Researcher: A phenylalanine on the target's last helix sits amid the binding site, in a hydrophobic patch edged with charged side chains. The target is a helix-turn-helix transcriptional regulator from Sphingobacteriaceae, and the design is a 77-residue minibinder.

Target sequence: MAKKSIPADKEDEELLRRFAARVKALRKAQGFPDYEDFANARGLNRSQYGRYERGVSDIRLTTLLKVIRGLGVTPAEFFSEGFDAPG

Starting binder: PSEAEIRAETIRKLEETVQRIKDMVNNPKYGSPDLKRAYEEIKAGAEILKKKASIAILYSFLMILKMPINAYMAQFQ

In silico complex, binder last:
């Protein structure tokens, strides 16, 4: 079913903001203050990686997992922090 | 619906999504070693998160996976 521009798109935007925040936090925890240096060090496409830190969603499933792997965590670890909604 | 029912439905959708990715791995049109590796990582993550993760975490995982799956599939239409 095709997704339309409705209130649900705002929930997707908030989810992507949380995703971006988690990505950035894990990069910094590995001692990389510069996202371009991090992307280069992990063999990630700099432009694609930057999109993840800016909360853009149009990325292939394989690239998503390459990023998570480059951040040094498993998917379970990645999602274990920063995705709990305030209740 | 109760929280238990919402959680169960979220898990069902996650399992369905993991199965879709498995099917993509096994389909010559989409499959690749990189996709197979991604699938194994996602499957392992799903098993761990299903045990104790909150509904919010499970939902976030599900929705992030569904976004790239839809884009990935569209390129082969």
């Amino acid at each position: 079913m095709a997704k339309k521009s409705i209130p649900a798109d705002k929930e997707d935007e908030e989810l992507l903001r949380r995703f971006a925040a988690r990505v950035k936090a894990l990069r910094k925890a590995q001692g990389f203050p510069d996202y371009e240096d991090f992307a280069n060090a992990r063999g990630l496409n700099r432009s694609q990686y930057g999109r993840y830190e800016r909360g853009v969603s149009d990325i292939r499933l394989t690239t998503l997992l390459k990023v998570i792997r480059g951040l040094g965590v498993t998917p379970a670890e990645f999602f274990s922090e920063g995705f709990d909604a305030p209740g | 619906p109760s929280e238990a029912e919402i959680r169960a439905e979220t898990i069902r959708k996650l399992e369905e999504t993991v199965q879709r990715i498995k099917d993509m791995v096994n389909n010559p049109k989409y499959g690749s070693p990189d996709l197979k590796r991604a699938y194994e990582e996602i499957k392992a993550g799903a098993e761990i998160l299903k045990k104790k993760a909150s509904i919010a975490i499970l939902y976030s995982f599900l929705m992030i996976l569904k976004m790239p799956i839809n884009a990935y599939m569209a390129q082969f239409q």

Modeller: Every structure and binding verdict here comes from computation, not from experiment. That phenylalanine is the target's Phe79. The binder's third helix covers it and the target's Leu15, Phe19 and Phe83, while its second helix runs past the target's Leu61, Leu65 and Arg69. Each trial mutates the best design so far, called the reference.

Researcher: Is p.Arg37Phe, on the second helix, worth pursuing for binding?

Modeller: No, it is predicted to bind far worse. The binder's Arg37 rests against the target's Arg69, putting like charges together. Phenylalanine keeps that contact and removes the repulsion, so the contacts don't explain the loss. Perhaps a hydrophobic ring is ill suited to this charged edge.

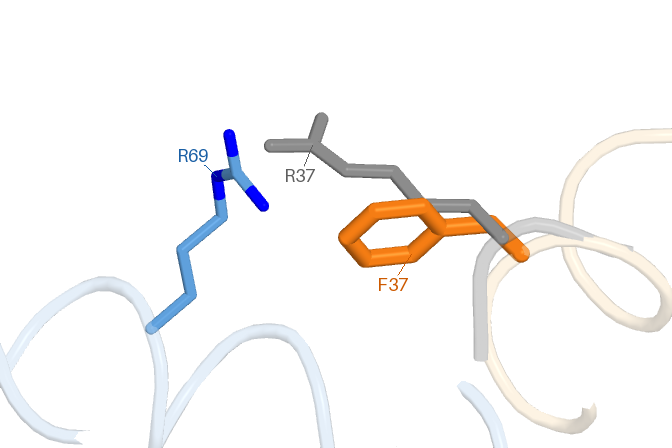
The p.Arg37Phe mutation beside target Arg69, with the old side chain gray, the new one orange and the target's residues blue. In every panel, a dashed line is a polar contact in that particular model; only those that persist from model to model count as bonds in the text.

Researcher: Tell me whether p.Arg37Lys leaves binding better or worse.

Modeller: Neither; predicted binding is about equal, so the starting design stays. Lysine preserves both the contact with the target's Arg69 and the positive charge beside it.

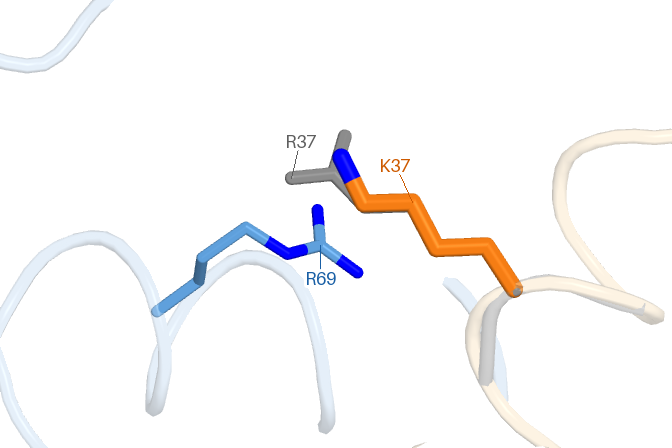
The p.Arg37Lys mutation beside target Arg69.

Researcher: Is it correct to say that p.Glu40Arg outperforms the reference?

Modeller: Correct; it is predicted to bind better and becomes the reference. Neither side chain at this second-helix position steadily touches the target, so the charge reversal presumably acts indirectly. Elsewhere, the binder's Pro68 trades the target's Arg60 for Ile59 and Leu64, and gains a backbone hydrogen bond with target Leu61. The binder's Ile64 and Met67 lose touch with target Leu64 and Asp12, respectively.

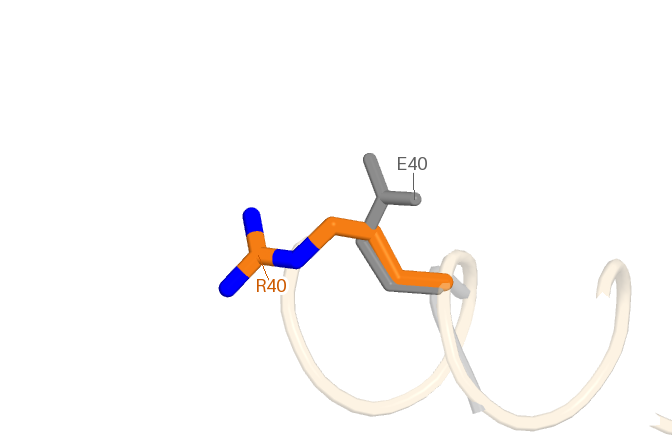
The p.Glu40Arg mutation, with no target residue near enough to draw.

Researcher: Is p.Arg37Trp/p.Ala56Leu predicted to bind more strongly?

Modeller: No, the prediction is weaker binding. Tryptophan reaches the target's Leu65 and Lys66 as well as Arg69, but the binder's Glu41 loses its salt bridge to that arginine. On the third helix, leucine keeps alanine's contact with target Asp84 and loses Ala85. Extra bulk may unsettle the site's edges, though either mutation could be responsible.

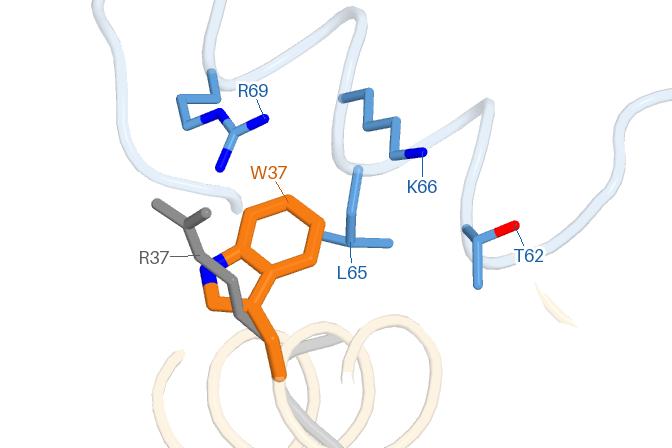
The p.Arg37Trp mutation among target Thr62, Leu65, Lys66 and Arg69.

Researcher: Is p.Ala56Leu/p.Ile57Met worth pursuing?

Modeller: No, its modelled binding is worse. Leucine again loses the target's Ala85. The binder's Ile57 lies against target Phe79, Ser80 and Phe83, whereas methionine meets Ser80 and Asp84. Leaving the aromatic rings plausibly costs hydrophobic packing, but neither mutation is tested alone.

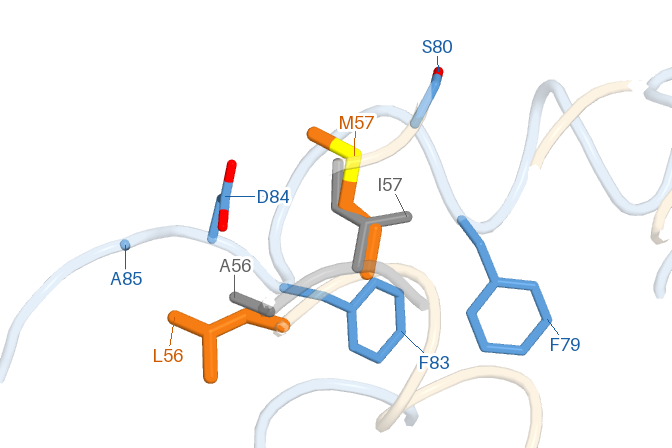
The p.Ala56Leu/p.Ile57Met mutations with target Phe79, Ser80, Phe83, Asp84 and Ala85.

Researcher: Does p.Phe61Val leave binding better or worse?

Modeller: Far worse, by prediction. Valine on the third helix still touches the target's Phe79, as the binder's Phe61 does, but offers much less surface and no ring. The binder's Ile57 also comes off that phenylalanine, and its Asp34 loses a salt bridge to target Lys66. I infer that a large aromatic side chain helps seat the helix.

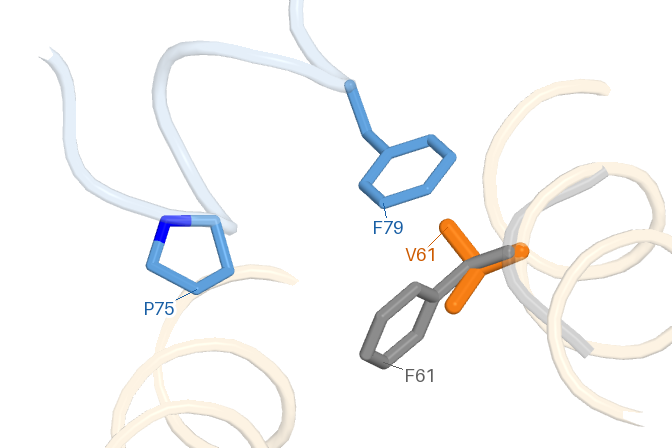
The p.Phe61Val mutation beside target Pro75 and Phe79.

Researcher: Is it correct that p.Leu49Arg/p.Leu65Gln outperforms the reference?

Modeller: Incorrect; it is predicted to fall far short. In the reference, the binder's Leu49 meets target Ala76, and its Leu65 only grazes target Leu61 and Leu64. The variant cannot be placed reliably, so its contacts are unknown. Replacing these leucines with polar residues might disturb the interface or the binder's own core.

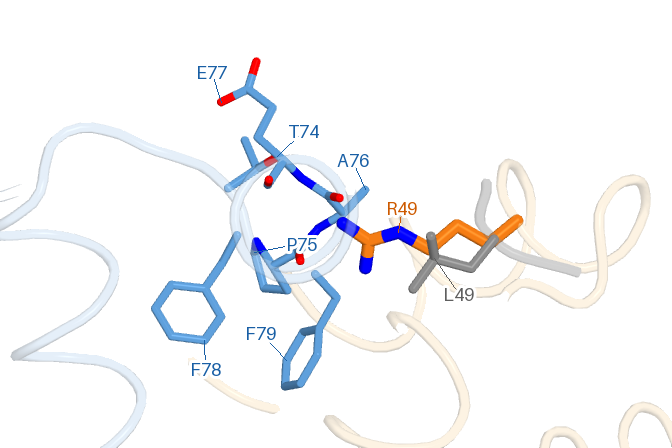
The p.Leu49Arg mutation, overlaid on the reference pose, near target Pro75, Ala76 and Phe79.

Researcher: Is p.Arg37Gln expected to bind more strongly?

Modeller: No, predicted binding is comparable, and arginine stays. Glutamine touches the target's Arg69 without repelling it, and the binder's Ser54 gains a hydrogen bond to target Asp84. Since arginine, lysine and glutamine fare alike, being flexible and polar seems to matter more here than charge.

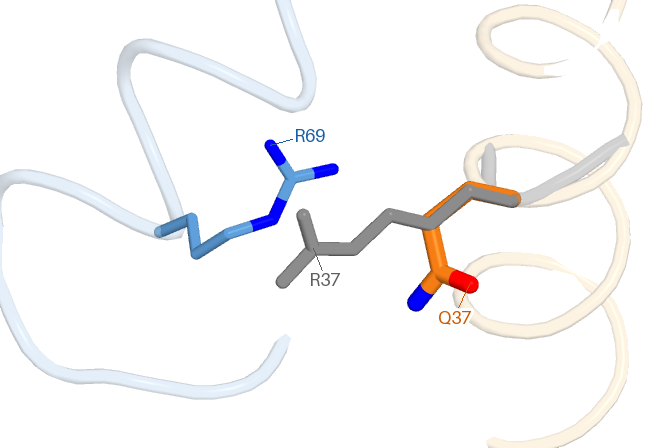
The p.Arg37Gln mutation beside target Arg69.

Researcher: Is p.Ile64Thr worth pursuing?

Modeller: Not for binding, which is computed to be about unchanged, so isoleucine stays. The binder's Ile64, on the third helix, meets target Leu15, Phe19 and Phe79. Threonine loses the leucine but keeps the rings, which may be why a smaller, more polar residue is tolerated. The binder's Met67 also lets go of target Leu16.

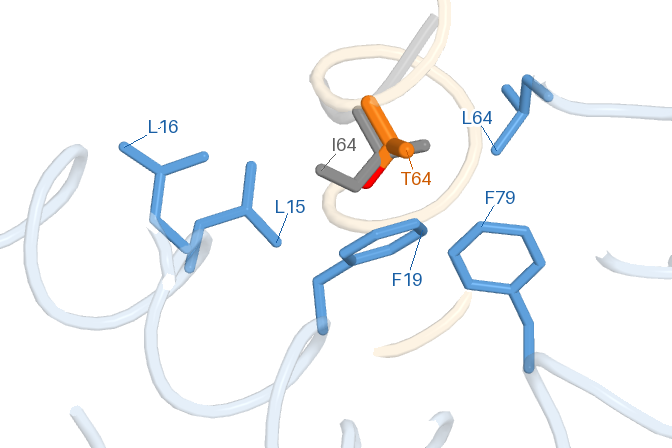
The p.Ile64Thr mutation among target Leu15, Leu16, Phe19, Leu64 and Phe79.

Researcher: Tell me whether p.Ala38Leu makes binding better or worse.

Modeller: Much worse, in the prediction. The binder's Ala38 sets its methyl group against the target's Leu65. With leucine, no dependable arrangement of the complex emerges. The likely reading is that the helices approach too closely here to admit a larger side chain, even a hydrophobic one.

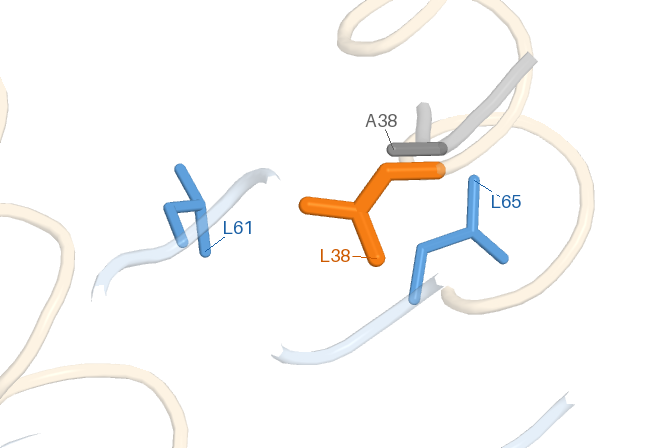
The p.Ala38Leu mutation beside target Leu61 and Leu65.

Researcher: Would it be correct to say p.Ala38Glu/p.Ile64Leu beats the reference?

Modeller: No; its predicted binding is far weaker. The placement is too uncertain to say what replaces alanine's contact with target Leu65, or isoleucine's with target Leu15, Phe19 and Phe79. Glutamate brings bulk and charge to an apparently tight spot, making it my suspect, although the leucine may contribute.

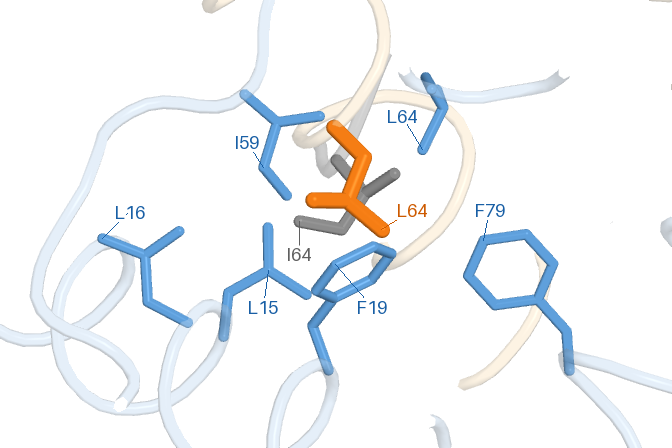
The p.Ile64Leu mutation among target Leu15, Phe19, Leu64 and Phe79.

Researcher: Is p.Glu41Asp/p.Gln75Ala predicted to bind more strongly?

Modeller: No, it is expected to bind more weakly. Aspartate keeps glutamate's salt bridge to target Arg69 and its contact with Pro75, but no longer reaches Leu65. Near the binder's end, alanine gives up glutamine's hydrogen bond to target Arg60 and scarcely brushes it. The binder's Pro68 also loses its backbone bond to target Leu61. Either shortening could account for the decline.

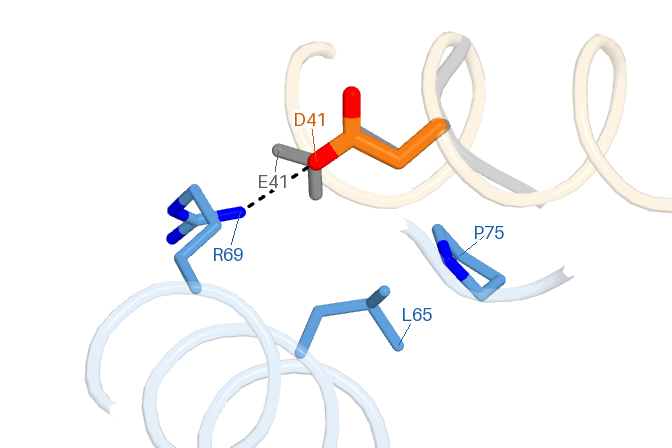
The p.Glu41Asp mutation with target Leu65, Arg69 and Pro75.

Researcher: Is p.Glu41Tyr/p.Leu49Glu worth taking further?

Modeller: No, modelled binding is far worse. The binder sits differently, and neither new residue steadily touches the target. Gone are glutamate's salt bridge to target Arg69, its contacts with Leu65 and Pro75, and leucine's contact with target Ala76. Removing a paired charge while charging a hydrophobic position may undermine the second helix's fit, but the effects can't be separated.

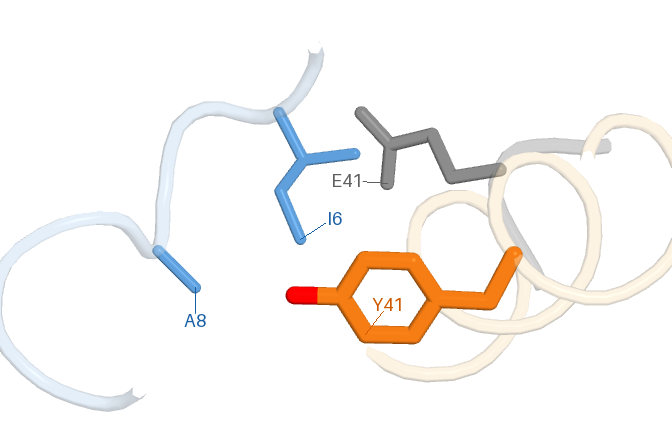
The p.Glu41Tyr mutation near target Ile6 and Ala8, with the reference binder overlaid on the variant's pose.

Researcher: Does p.Ile64Gly/p.Pro68Val leave binding better or worse?

Modeller: Worse, as computed, and the binder shifts. Glycine loses isoleucine's packing and only skims target Phe79 and Phe83. Valine meets target Phe79 instead of proline's partners, Ile59, Leu61 and Leu64, and the backbone hydrogen bond disappears. The binder's Asp34 also loses its salt bridge. Glycine may leave a hollow and loosen the helix, though valine could share the blame.

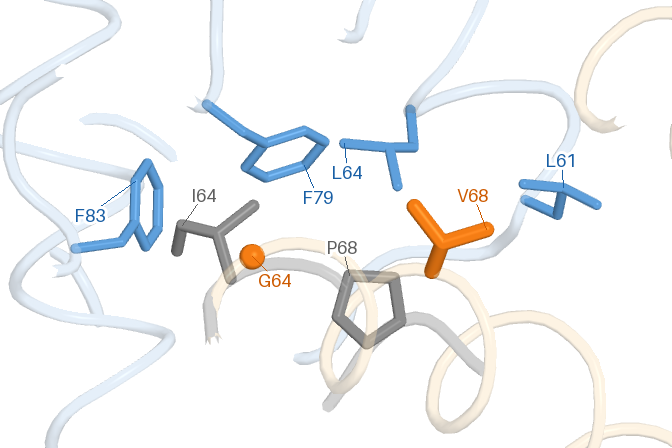
The p.Ile64Gly/p.Pro68Val mutations near target Leu61, Leu64, Phe79 and Phe83, with the reference binder overlaid on the variant's pose.

Researcher: Is it correct that p.Ile64Met/p.Pro68Ser outperforms the reference?

Modeller: Correct; predicted binding improves, and both mutations join the reference. Methionine keeps target Leu15, Phe19 and Phe79 and adds Leu64. Serine retains proline's contact and backbone bond with target Leu61, and forms a hydrogen bond to the backbone of target Ile59. The binder's Met67 also gains target Asp12 and Asp58. A flexible hydrophobic chain may fill the patch while a small hydroxyl satisfies exposed backbone, but the credit belongs to the pair.

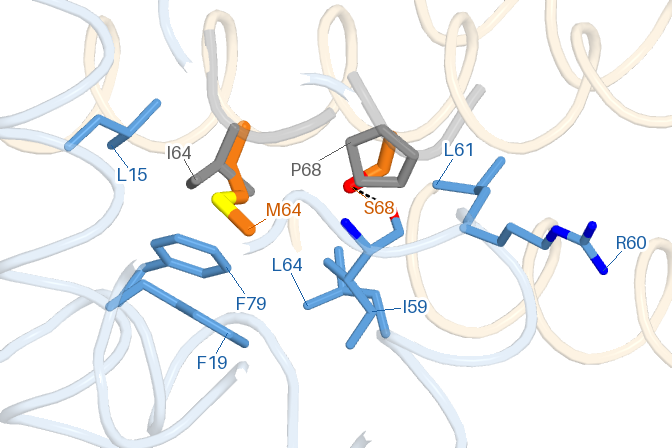
The p.Ile64Met/p.Pro68Ser mutations among target Leu15, Phe19, Ile59, Leu61, Leu64 and Phe79.

Researcher: Is p.Ile57Gln/p.Ser68Trp predicted to bind more strongly?

Modeller: No, predicted binding weakens. Glutamine makes hydrogen bonds to target Asp84 and the Ser80 backbone, but loses isoleucine's contact with Phe79. Tryptophan spreads over target Phe19, Leu61, Leu64 and Phe79, keeping the Leu61 backbone bond while giving up serine's bond to Ile59. The binder's Met64 also loses target Leu64. The new contacts apparently don't repay those displaced, whichever mutation is responsible.

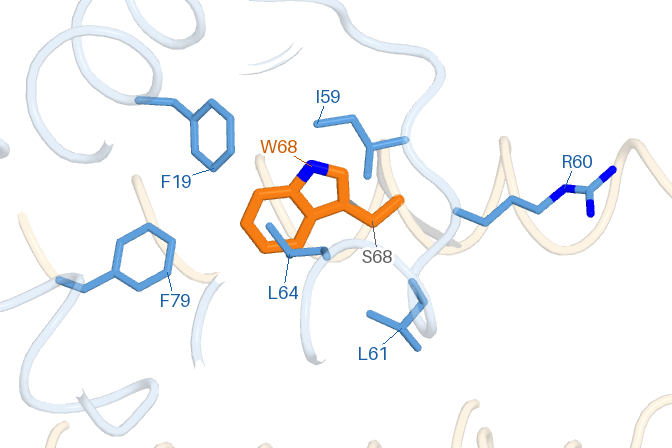
The p.Ser68Trp mutation among target Phe19, Ile59, Leu61, Leu64 and Phe79.

Researcher: Is p.Phe61Tyr/p.Asn70Asp worth pursuing?

Modeller: Not for binding; the prediction is about level, and the reference stands. Tyrosine keeps phenylalanine's contact with target Phe79 and adds Pro75, consistent with a ring suiting this position. Neither asparagine nor aspartate at binder position 70 has a lasting partner on the target.

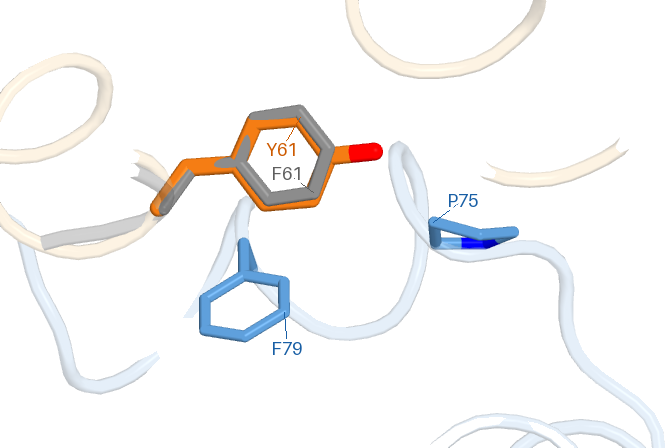
The p.Phe61Tyr mutation beside target Pro75 and Phe79.

Researcher: Tell me whether p.Arg20Glu/p.Gln75Leu leaves binding better or worse.

Modeller: Neither; modelled binding is about equal, so these aren't kept. Binder position 20, on the first helix, makes no consistent target contact either way. Leucine loses glutamine's hydrogen bond to target Arg60 but still lies against it, suggesting that reach may matter more than that bond.

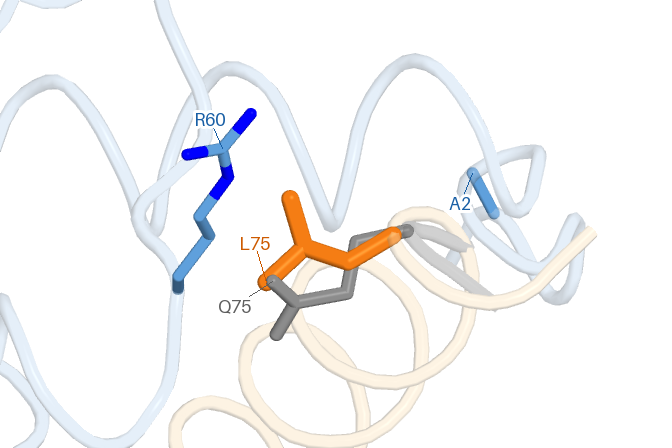
The p.Gln75Leu mutation near target Ala2 and Arg60.

Researcher: Which design is best overall?

Modeller: The one carrying p.Glu40Arg/p.Ile64Met/p.Pro68Ser. It is predicted to bind far better than the start, with a confidently modelled interface.

Final binder: PSEAEIRAETIRKLEETVQRIKDMVNNPKYGSPDLKRAYREIKAGAEILKKKASIAILYSFLMMLKMSINAYMAQFQ

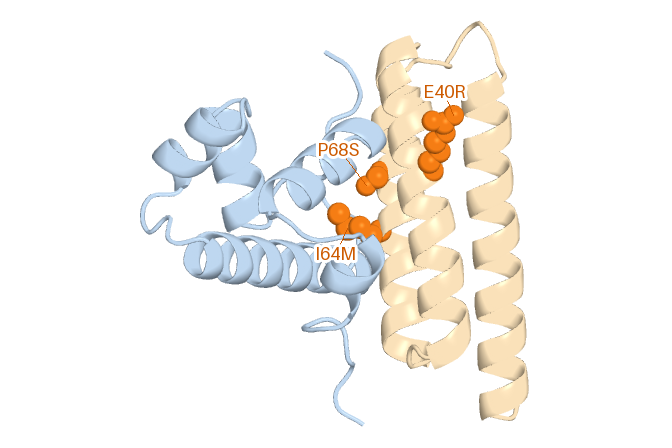
The whole final complex, with the target pale blue, the binder pale orange and the side chains that differ from the start as orange spheres.

Researcher: What does this target want from a binder?

Modeller: The predictions favor a third helix that covers the target's aromatic patch, with hydrophobic Ile57, a ring at position 61, and Met64 paired with Ser68, which bonds to the target's backbone. On the binder's second helix, they favor tiny Ala38 against target Leu65, hydrophobic Leu49 against target Ala76, and acidic Asp34 and Glu41 facing target Lys66 and Arg69. Binder position 37 does best flexible and polar, and Arg40 helps without steady contact.

They disfavor bulk at binder position 38, aromatics at 37 and shrinking 61 to valine. Less certainly, because those mutations come in pairs, they also disfavor charge at 49, leucine at 56, glycine at 64, valine or tryptophan at 68, and replacing the binder's Glu41 or Ile57.